Designing a minibinder for a Nematocida uL30-like protein

The target is the large ribosomal subunit protein uL30-like ferredoxin-like fold domain-containing protein from Nematocida.

Target sequence: MNKVQLTTNEIESKTISTIKRMKAFLKEEEEKKEEAEKNNSIYVPAEAPFFFAVRIRSSNKAAPDVMCALDTLRLRNVNTGTFVINNKSSKSLLQKVRAYVTYGTLSLETIRKLIYTRGFGRYNGMPVNITPRLLAEQFGGAVETVEDIVEAIFMGKRSDASAINKWLRPFKLSCPRKGFGGRKIKGFTEGGATGDRGRYLDELIQRMI

Starting binder sequence: SEEFIKRVIERVVAEYPEEEQEYIRKLLKMFGPVAFSYLQRGNLSEDEKEALFERILRKLVKLDKEELEQ

Computed backbone of the complex, before any changes:
Amino acid sequence: MNKVQLTTNEIESKTISTIKRMKAFLKEEEEKKEEAEKNNSIYVPAEAPFFFAVRIRSSNKAAPDVMCALDTLRLRNVNTGTFVINNKSSKSLLQKVRAYVTYGTLSLETIRKLIYTRGFGRYNGMPVNITPRLLAEQFGGAVETVEDIVEAIFMGKRSDASAINKWLRPFKLSCPRKGFGGRKIKGFTEGGATGDRGRYLDELIQRMI
Amino acid sequence: SEEFIKRVIERVVAEYPEEEQEYIRKLLKMFGPVAFSYLQRGNLSEDEKEALFERILRKLVKLDKEELEQ
Repeated sequence: MNKVQLTTNEIESKTISTIKRMKAFLKEEEEKKEEAEKNNSIYVPAEAPFFFAVRIRSSNKAAPDVMCALDTLRLRNVNTGTFVINNKSSKSLLQKVRAYVTYGTLSLETIRKLIYTRGFGRYNGMPVNITPRLLAEQFGGAVETVEDIVEAIFMGKRSDASAINKWLRPFKLSCPRKGFGGRKIKGFTEGGATGDRGRYLDELIQRMI
Repeated sequence: SEEFIKRVIERVVAEYPEEEQEYIRKLLKMFGPVAFSYLQRGNLSEDEKEALFERILRKLVKLDKEELEQ
């Protein structure tokens, strides 16, 4: 039975349970990083479950396979961004579009701000604000709050994470305050703006919200 | 809304010694949105939401301190 309203005890219990999962995840990552630094060993972090990719150049002269990859990634307009599931197929798509897109990983804080500020879902083909009531109707109780979306994207432990991502509309972002930090015709690792930014994407996206 | 969350967080933070306040503020800002989002699922008046939110935030601080002691 899909429960629309929660008792005060349920609210508290579900809140604490979710926070404990998030804290455990963050603690494990910090401990791995500290252990590597202490032992002068290479820390190999778990790859983030989702990349975030934003289109920063027009594609008016792009090859047909690049255009197809941009469409598959739902990056049809400049300053549009989407979460992209981290797998070999998606990495291949991102590589194809790397001259037109910048991508990388986001912190919990940035993912949350992005979804709360710029997030829209789908209802009858129309963009709609993401509310707990809409989520209960769309997902039948499996996604109970906006924070379940945040958890799904950040931790990637939910089996429905891909469905949640596809239900999210592409994010319309503003031009970044203070620019991109380099020319768009060059890759980020070469002093430009495009391609893989890794963890440095987080700072750029904060300036585009 | 963000303004409500920030206002209540600062009120709860003020209950603690000054030297702890920055740490507690960061903790509550990180996890307060989880509590607030679940509050929207309840049949609560605005006063009841605020009271429950404060209670949950204080419990988060208590639980976090207990984890540090272990």

Every structure and outcome described here is a model's prediction, not an experimental result.

Q: Is V34R/A35S/G42Y/K59Y predicted to improve binding to the target?

A: No, it makes predicted binding far worse, and the starting binder remains the working design. The model cannot place this variant reliably, so only the old contacts offer clues. Binder Val34 sits against the target's Thr15, Thr18, Ile19 and Glu147, where a long arginine may not fit. Tyrosine at 59 also gives up a salt bridge to the target's Glu12. No single mutation can be blamed from this round.

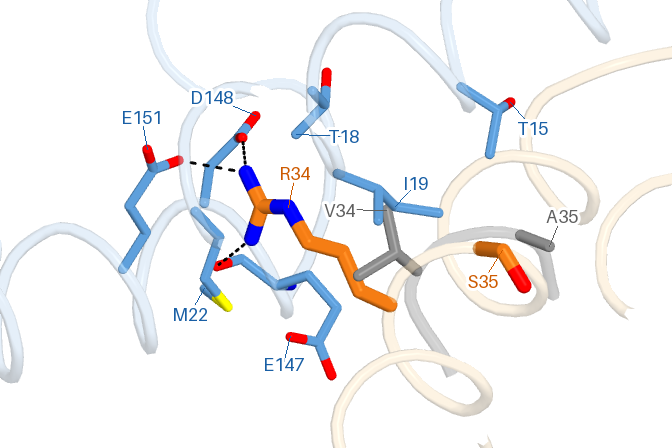
V34R and A35S near the target's Thr15, Thr18, Ile19 and Glu147, with old side chains gray, new ones orange and target residues blue. Here and below, any dashes link polar atoms that lie close in one sampled model; the description keeps to bonds found in a majority of the models.

Q: Could Y38W give the binder a tighter hold on the target?

A: Yes, a tighter hold is predicted, and Y38W enters the working design. Tyr38, in the binder's second helix, lies against the target's Leu6, Lys14, Thr15, Glu144 and Thr145. Tryptophan keeps all of these and adds a hydrogen bond to the target's Thr18. That bond does not persist in later models, so the broader ring filling the site may be the better explanation.

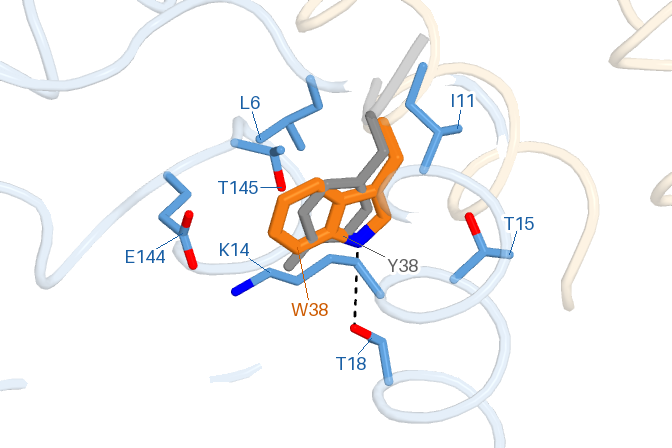
Y38W among the target's Leu6, Lys14, Thr15, Thr18, Glu144 and Thr145.

Q: Does the S37A/W38K/N43K/L68E variant weaken or strengthen the modelled association with the target?

A: It weakens it greatly and is dropped. Binder Lys38 forms salt bridges with the target's Glu144 and Asp148, but loses the ring's contacts with Leu6, Lys14 and Thr145. Binder Ala37 gives up a hydrogen bond to that same Thr145, and Arg41 loses its bonds to the target's backbone at Lys3 and Val4. Losing the ring is a plausible cause, though it is not tested alone.

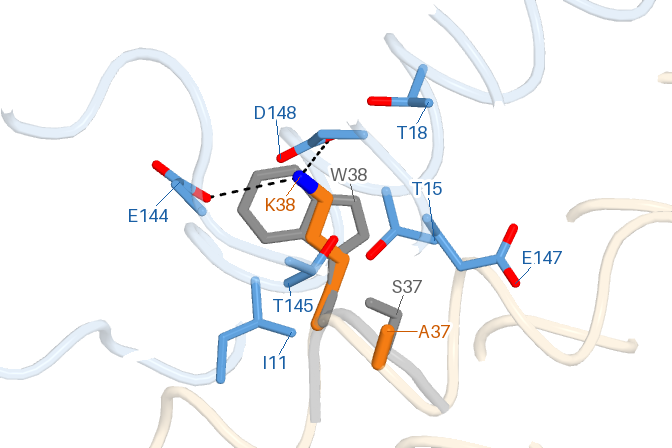
W38K and S37A near the target's Thr15, Glu144, Thr145, Glu147 and Asp148.

Q: Is E22R expected to improve binding?

A: No, it is roughly neutral in the prediction and is not kept. Position 22 lies in the binder's second helix, but neither glutamate nor arginine makes lasting contact with the target, which probably explains why reversing the charge matters so little.

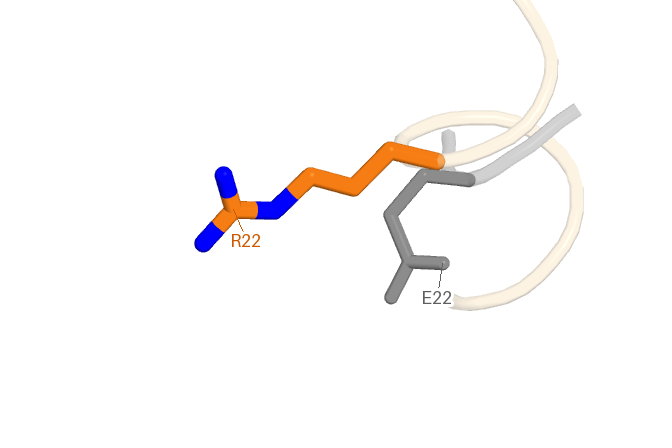
E22R, with no target residue close enough to be drawn.

Q: Could K29R/S37A/L39I/N43D tighten the binder's hold?

A: Yes, the computed hold is tighter, and all four mutations join Trp38 in the working design. Binder Asp43, in the loop after the second helix, keeps asparagine's contact with the target's Gln5 and adds a hydrogen bond involving the backbone. Ala37 trades serine's hydrogen bond to the target's Thr145 for simple packing, and alanine generally suits a helix. Binder positions 29 and 39 only graze the target's Arg112 and Ile11, respectively, before and after. The gain belongs to the set as a whole.

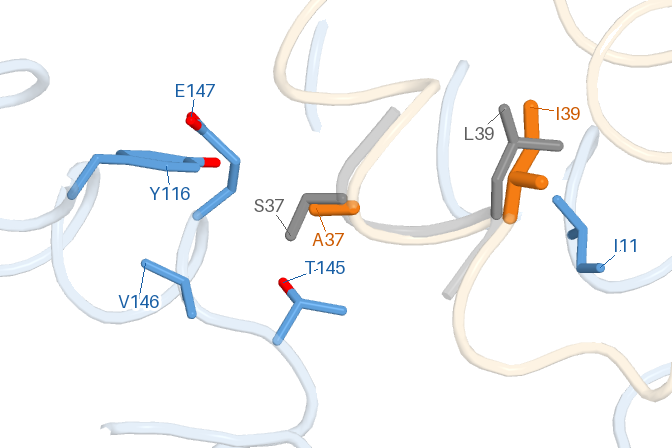
S37A and L39I near the target's Ile11, Thr145 and Glu147.

Q: Does R41F weaken or strengthen the predicted association?

A: It weakens it, so Arg41 stays. This arginine, at the end of the binder's second helix, touches the target's Leu6 and Pro132, makes a backbone-to-backbone hydrogen bond with Leu6, and forms a salt bridge with Glu144. Phenylalanine keeps the Leu6 and Pro132 contacts and leans against Glu144 and Thr145, but cannot pair with a charge. The extra packing apparently does not repay the lost salt bridge.

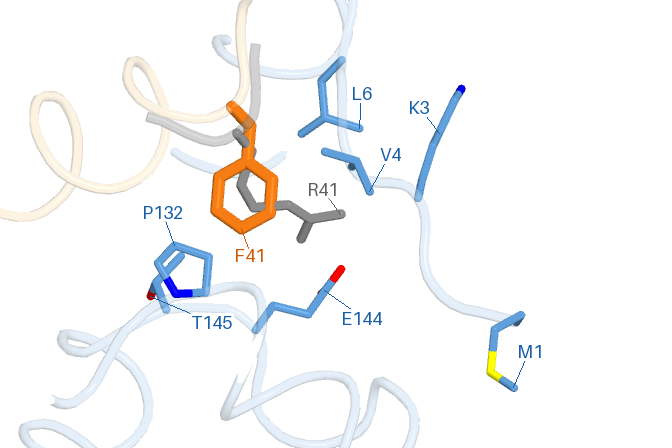
R41F beside the target's Leu6, Pro132, Glu144 and Thr145.

Q: Does K59R improve binding in the model?

A: No, predicted binding is about the same, and the working design keeps Lys59. From the binder's third helix, either residue lies along the target's Glu12 and Ile16 and forms a salt bridge with Glu12. Both long, positive side chains seem able to do this job.

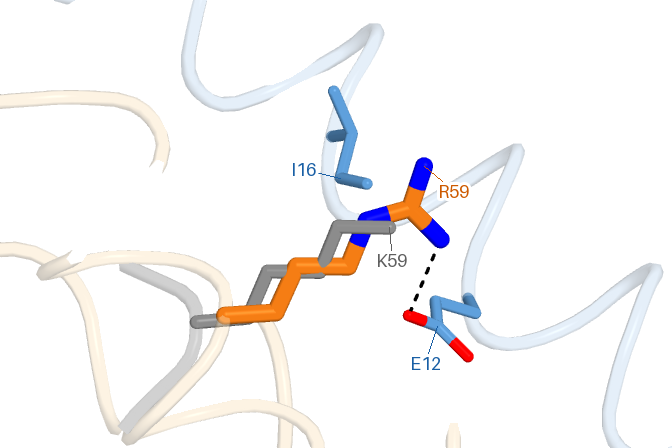
K59R beside the target's Glu12 and Ile16.

Q: Could F31M/A35G/R41L/R55S give a tighter hold?

A: No, the predicted hold is far looser, and the set is discarded. With no trustworthy model of the complex, the new contacts are unknown. The mutations remove the binder's Phe31 ring from the target's Ile19, Met22 and Lys23, along with the charges by which Arg41 and Arg55 pair with the target's Glu144 and Glu12. Glycine at 35 may also loosen the helix. Any of these could contribute.

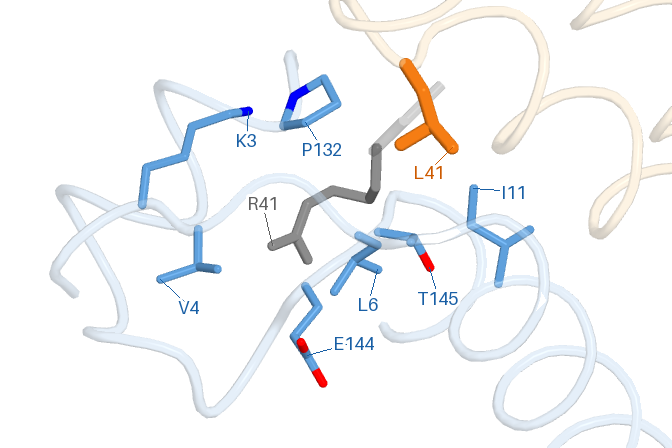
R41L, with the variant laid onto the earlier design's pose, near the target's Leu6, Pro132 and Glu144.

Q: Does the W38R/K49Q/R55E/K59R variant weaken or strengthen the computed association?

A: It weakens it sharply, leaving the working design unchanged. Binder Arg38 forms salt bridges with the target's Glu144 and Asp148, but loses Leu6 and brings its positive charge close to Lys14. Binder Glu55 cannot pair with the target's Glu12 as arginine did, and Arg41 comes away from the target's Leu6. Since K59R alone is neutral and position 49 is off the interface, positions 38 and 55 are the likelier causes.

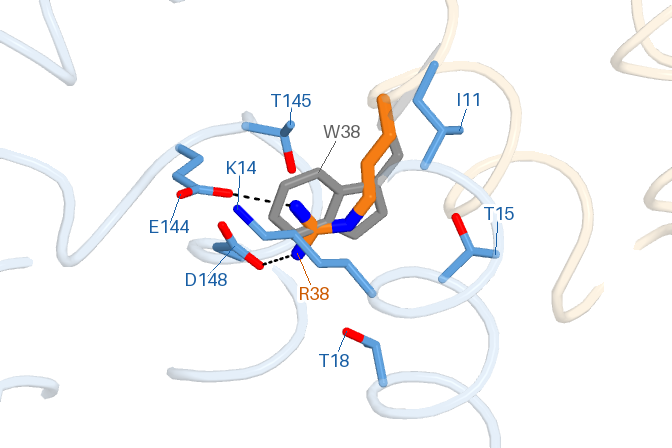
W38R near the target's Lys14, Thr15, Glu144 and Asp148.

Q: Is R41Q predicted to improve binding?

A: No, it makes predicted binding worse and is not adopted. Glutamine touches the target's Pro132 and Thr145 and hydrogen-bonds to the backbone of Glu144, but the salt bridge and the Leu6 contacts disappear. Both phenylalanine and glutamine fall short at binder position 41, which suggests that arginine's charge matters.

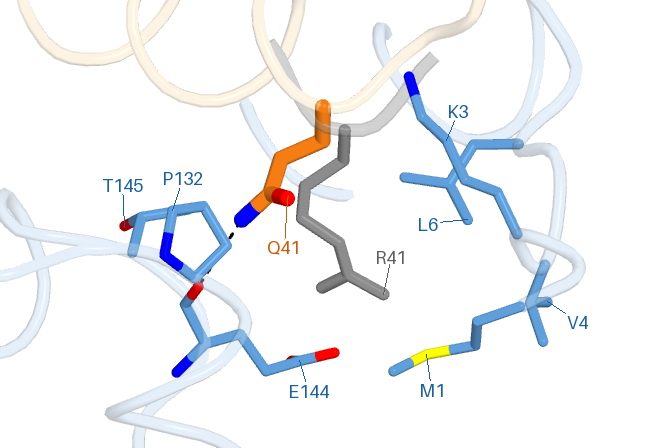
R41Q near the target's Leu6, Pro132, Glu144 and Thr145.

Q: Could L63I give the binder a firmer grip?

A: No, the modelled grip stays similar, and Leu63 is retained. Both leucine and isoleucine reach from the binder's third helix to the target's Ile16. This hydrophobic contact appears indifferent to where the side chain branches.

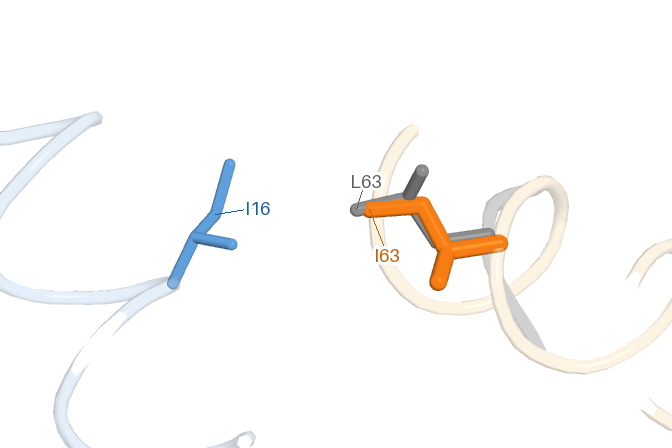
L63I beside the target's Ile16.

Q: Does G42H weaken or strengthen the predicted association?

A: It weakens it greatly, so Gly42 stays. This binder loop residue only skims the target's Gln5, Leu6 and Ile11. Histidine presses against them and hydrogen-bonds to the Leu6 backbone, but neighbouring Arg41 loses its own backbone bond and packing with Leu6. The added bulk may push the chains out of register, or the turn may need glycine's flexibility. New contacts can cost more than they bring.

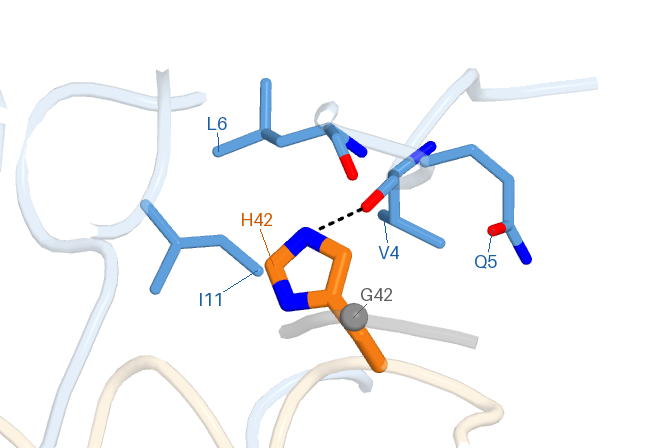
G42H beside the target's Gln5, Leu6 and Ile11.

Q: Is L27F/L44A/L52F/E67R expected to improve binding?

A: No, computed binding is worse, and none of these is kept. Binder Phe27 gains contact with the target's Ile19, but Phe52 lacks leucine's snug fit against Thr8 and Ile11. Binder Arg67 gives up glutamate's salt bridge to the target's Lys23 and sits near the like-charged Lys20. Contacts shift elsewhere too, including the loss of the backbone bond from binder Arg41 to target Leu6, so the cause cannot be narrowed to one mutation.

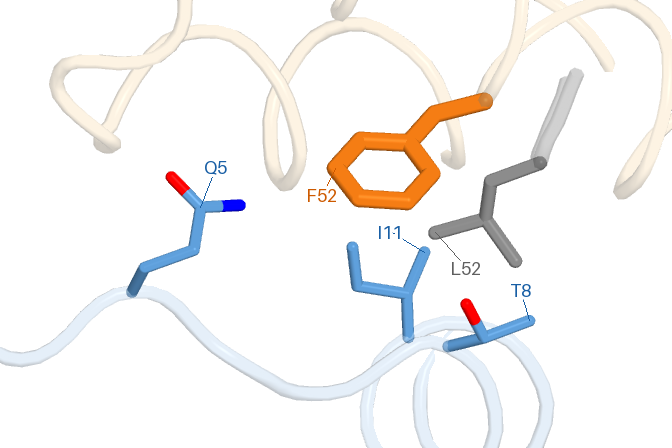
L52F near the target's Gln5, Thr8 and Ile11.

Q: Could L27I/A35N/L60K/E67L tighten the hold on the target?

A: No, a far looser hold is predicted, and the working design stands. The model finds no dependable arrangement for the pair. Lysine at 60 would put a charge where binder Leu60 meets the target's hydrophobic Ile19, and leucine at 67 cannot form the salt bridge to the target's Lys23. Asparagine at 35 might also crowd the target's Thr15. These remain possibilities only.

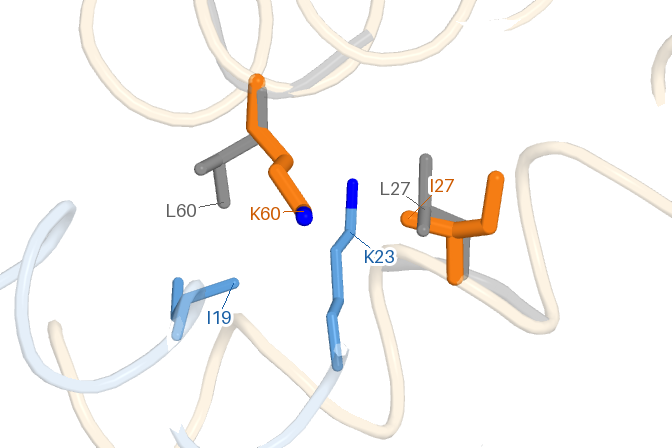
L60K and L27I, with the variant laid onto the earlier design's pose, near the target's Ile19 and Lys23.

Q: Does the G42Y variant weaken or strengthen the modelled association?

A: It weakens it greatly and is set aside. Tyrosine rests against the target's Leu6 and Ile11, while binder Trp38 and Arg41 both lose Leu6, backbone hydrogen bond included. This echoes histidine and suggests that position 42 has no room for a ring. The same mutation may well have contributed to the first round's result.

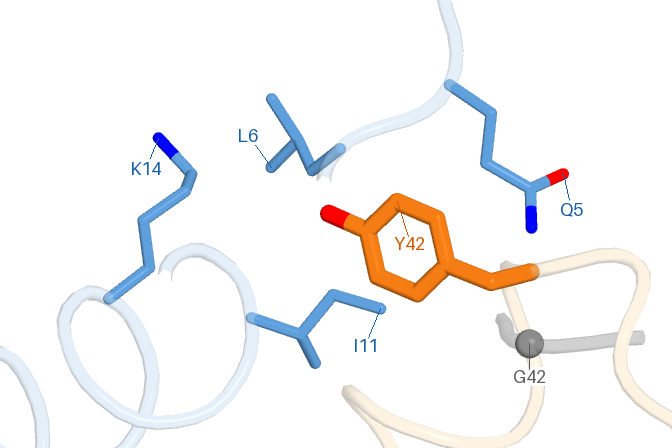
G42Y near the target's Gln5, Leu6, Ile11 and Lys14.

Q: Does K6R/Y23G/A37S/K59R improve predicted binding?

A: No, it makes it worse, and the mutations are not carried forward. Binder Ser37 regains the hydrogen bond to the target's Thr145 in place of alanine's packing, and Arg59 keeps the salt bridge to the target's Glu12 but loses Ile16. Binder positions 6 and 23 stay clear of the target. The contacts do not readily explain the decline, though glycine at 23 could destabilize the second helix.

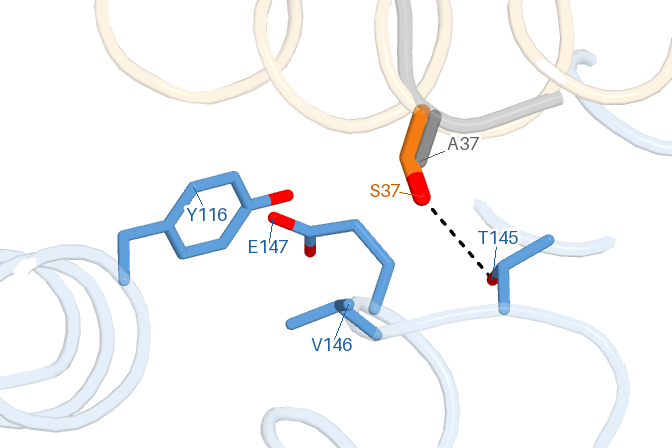
A37S near the target's Tyr116, Thr145, Val146 and Glu147.

Q: Could Y23N give the binder a tighter hold?

A: No, the predicted hold stays similar, and Tyr23 remains. Neither side chain engages the target. The ring therefore seems dispensable, so if binder position 23 mattered in the previous round, the likelier reason is glycine itself.

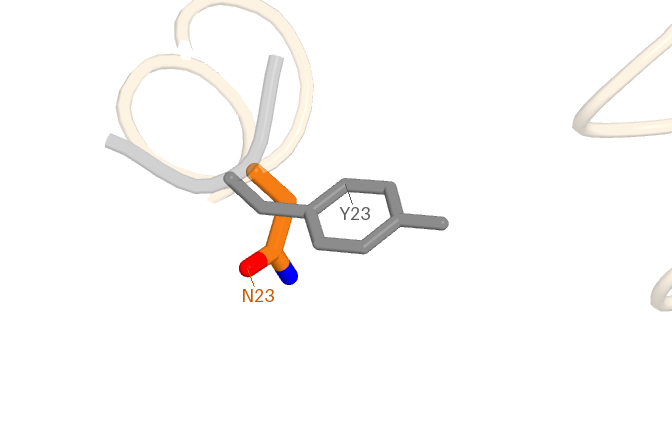
Y23N, with no target residue close enough to be drawn.

The best design overall carries K29R/S37A/Y38W/L39I/N43D. It is predicted to bind better than the starting binder, and its interface is modelled with confidence.

Final binder sequence: SEEFIKRVIERVVAEYPEEEQEYIRKLLRMFGPVAFAWIQRGDLSEDEKEALFERILRKLVKLDKEELEQ

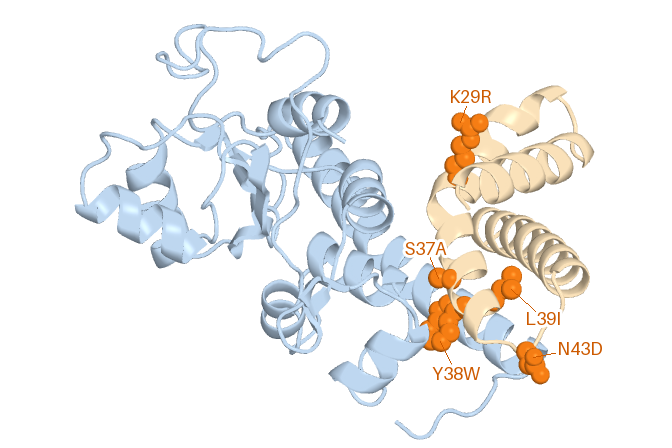
The whole final complex, with the target pale blue, the binder pale orange and the side chains that differ from the start as orange spheres.

The predictions favor a binder whose second helix offers a large aromatic at 38, tryptophan over tyrosine, to the site between the target's Leu6, Lys14, Thr15, Glu144 and Thr145. They favor arginine at 41, paired with the target's Glu144 and bonded through its backbone to Leu6, followed by glycine at 42. These preferences rest on single mutations. Alanine at 37 and aspartate at 43 are supported only as part of a group.

The rest of the modelled interface is less directly tested. Hydrophobic binder residues Phe31, Val34, Leu52, Leu60 and Leu63 cover the target helix bearing Ile11, Ile16, Ile19 and Met22, while binder Met30 and Pro33 meet the target's Arg112. Positive side chains at 55 and 59 pair with the target's Glu12, and negative ones at 64 and 67 with its Lys23. Arginine serves about as well as lysine at 59, and isoleucine as leucine at 63.

The predictions argue against rings at 42 and against uncharged replacements at 41. More tentatively, they disfavor a positive charge at 38, reversed charges at 55 or 67, and charged residues in place of the hydrophobic ones at 34 and 60.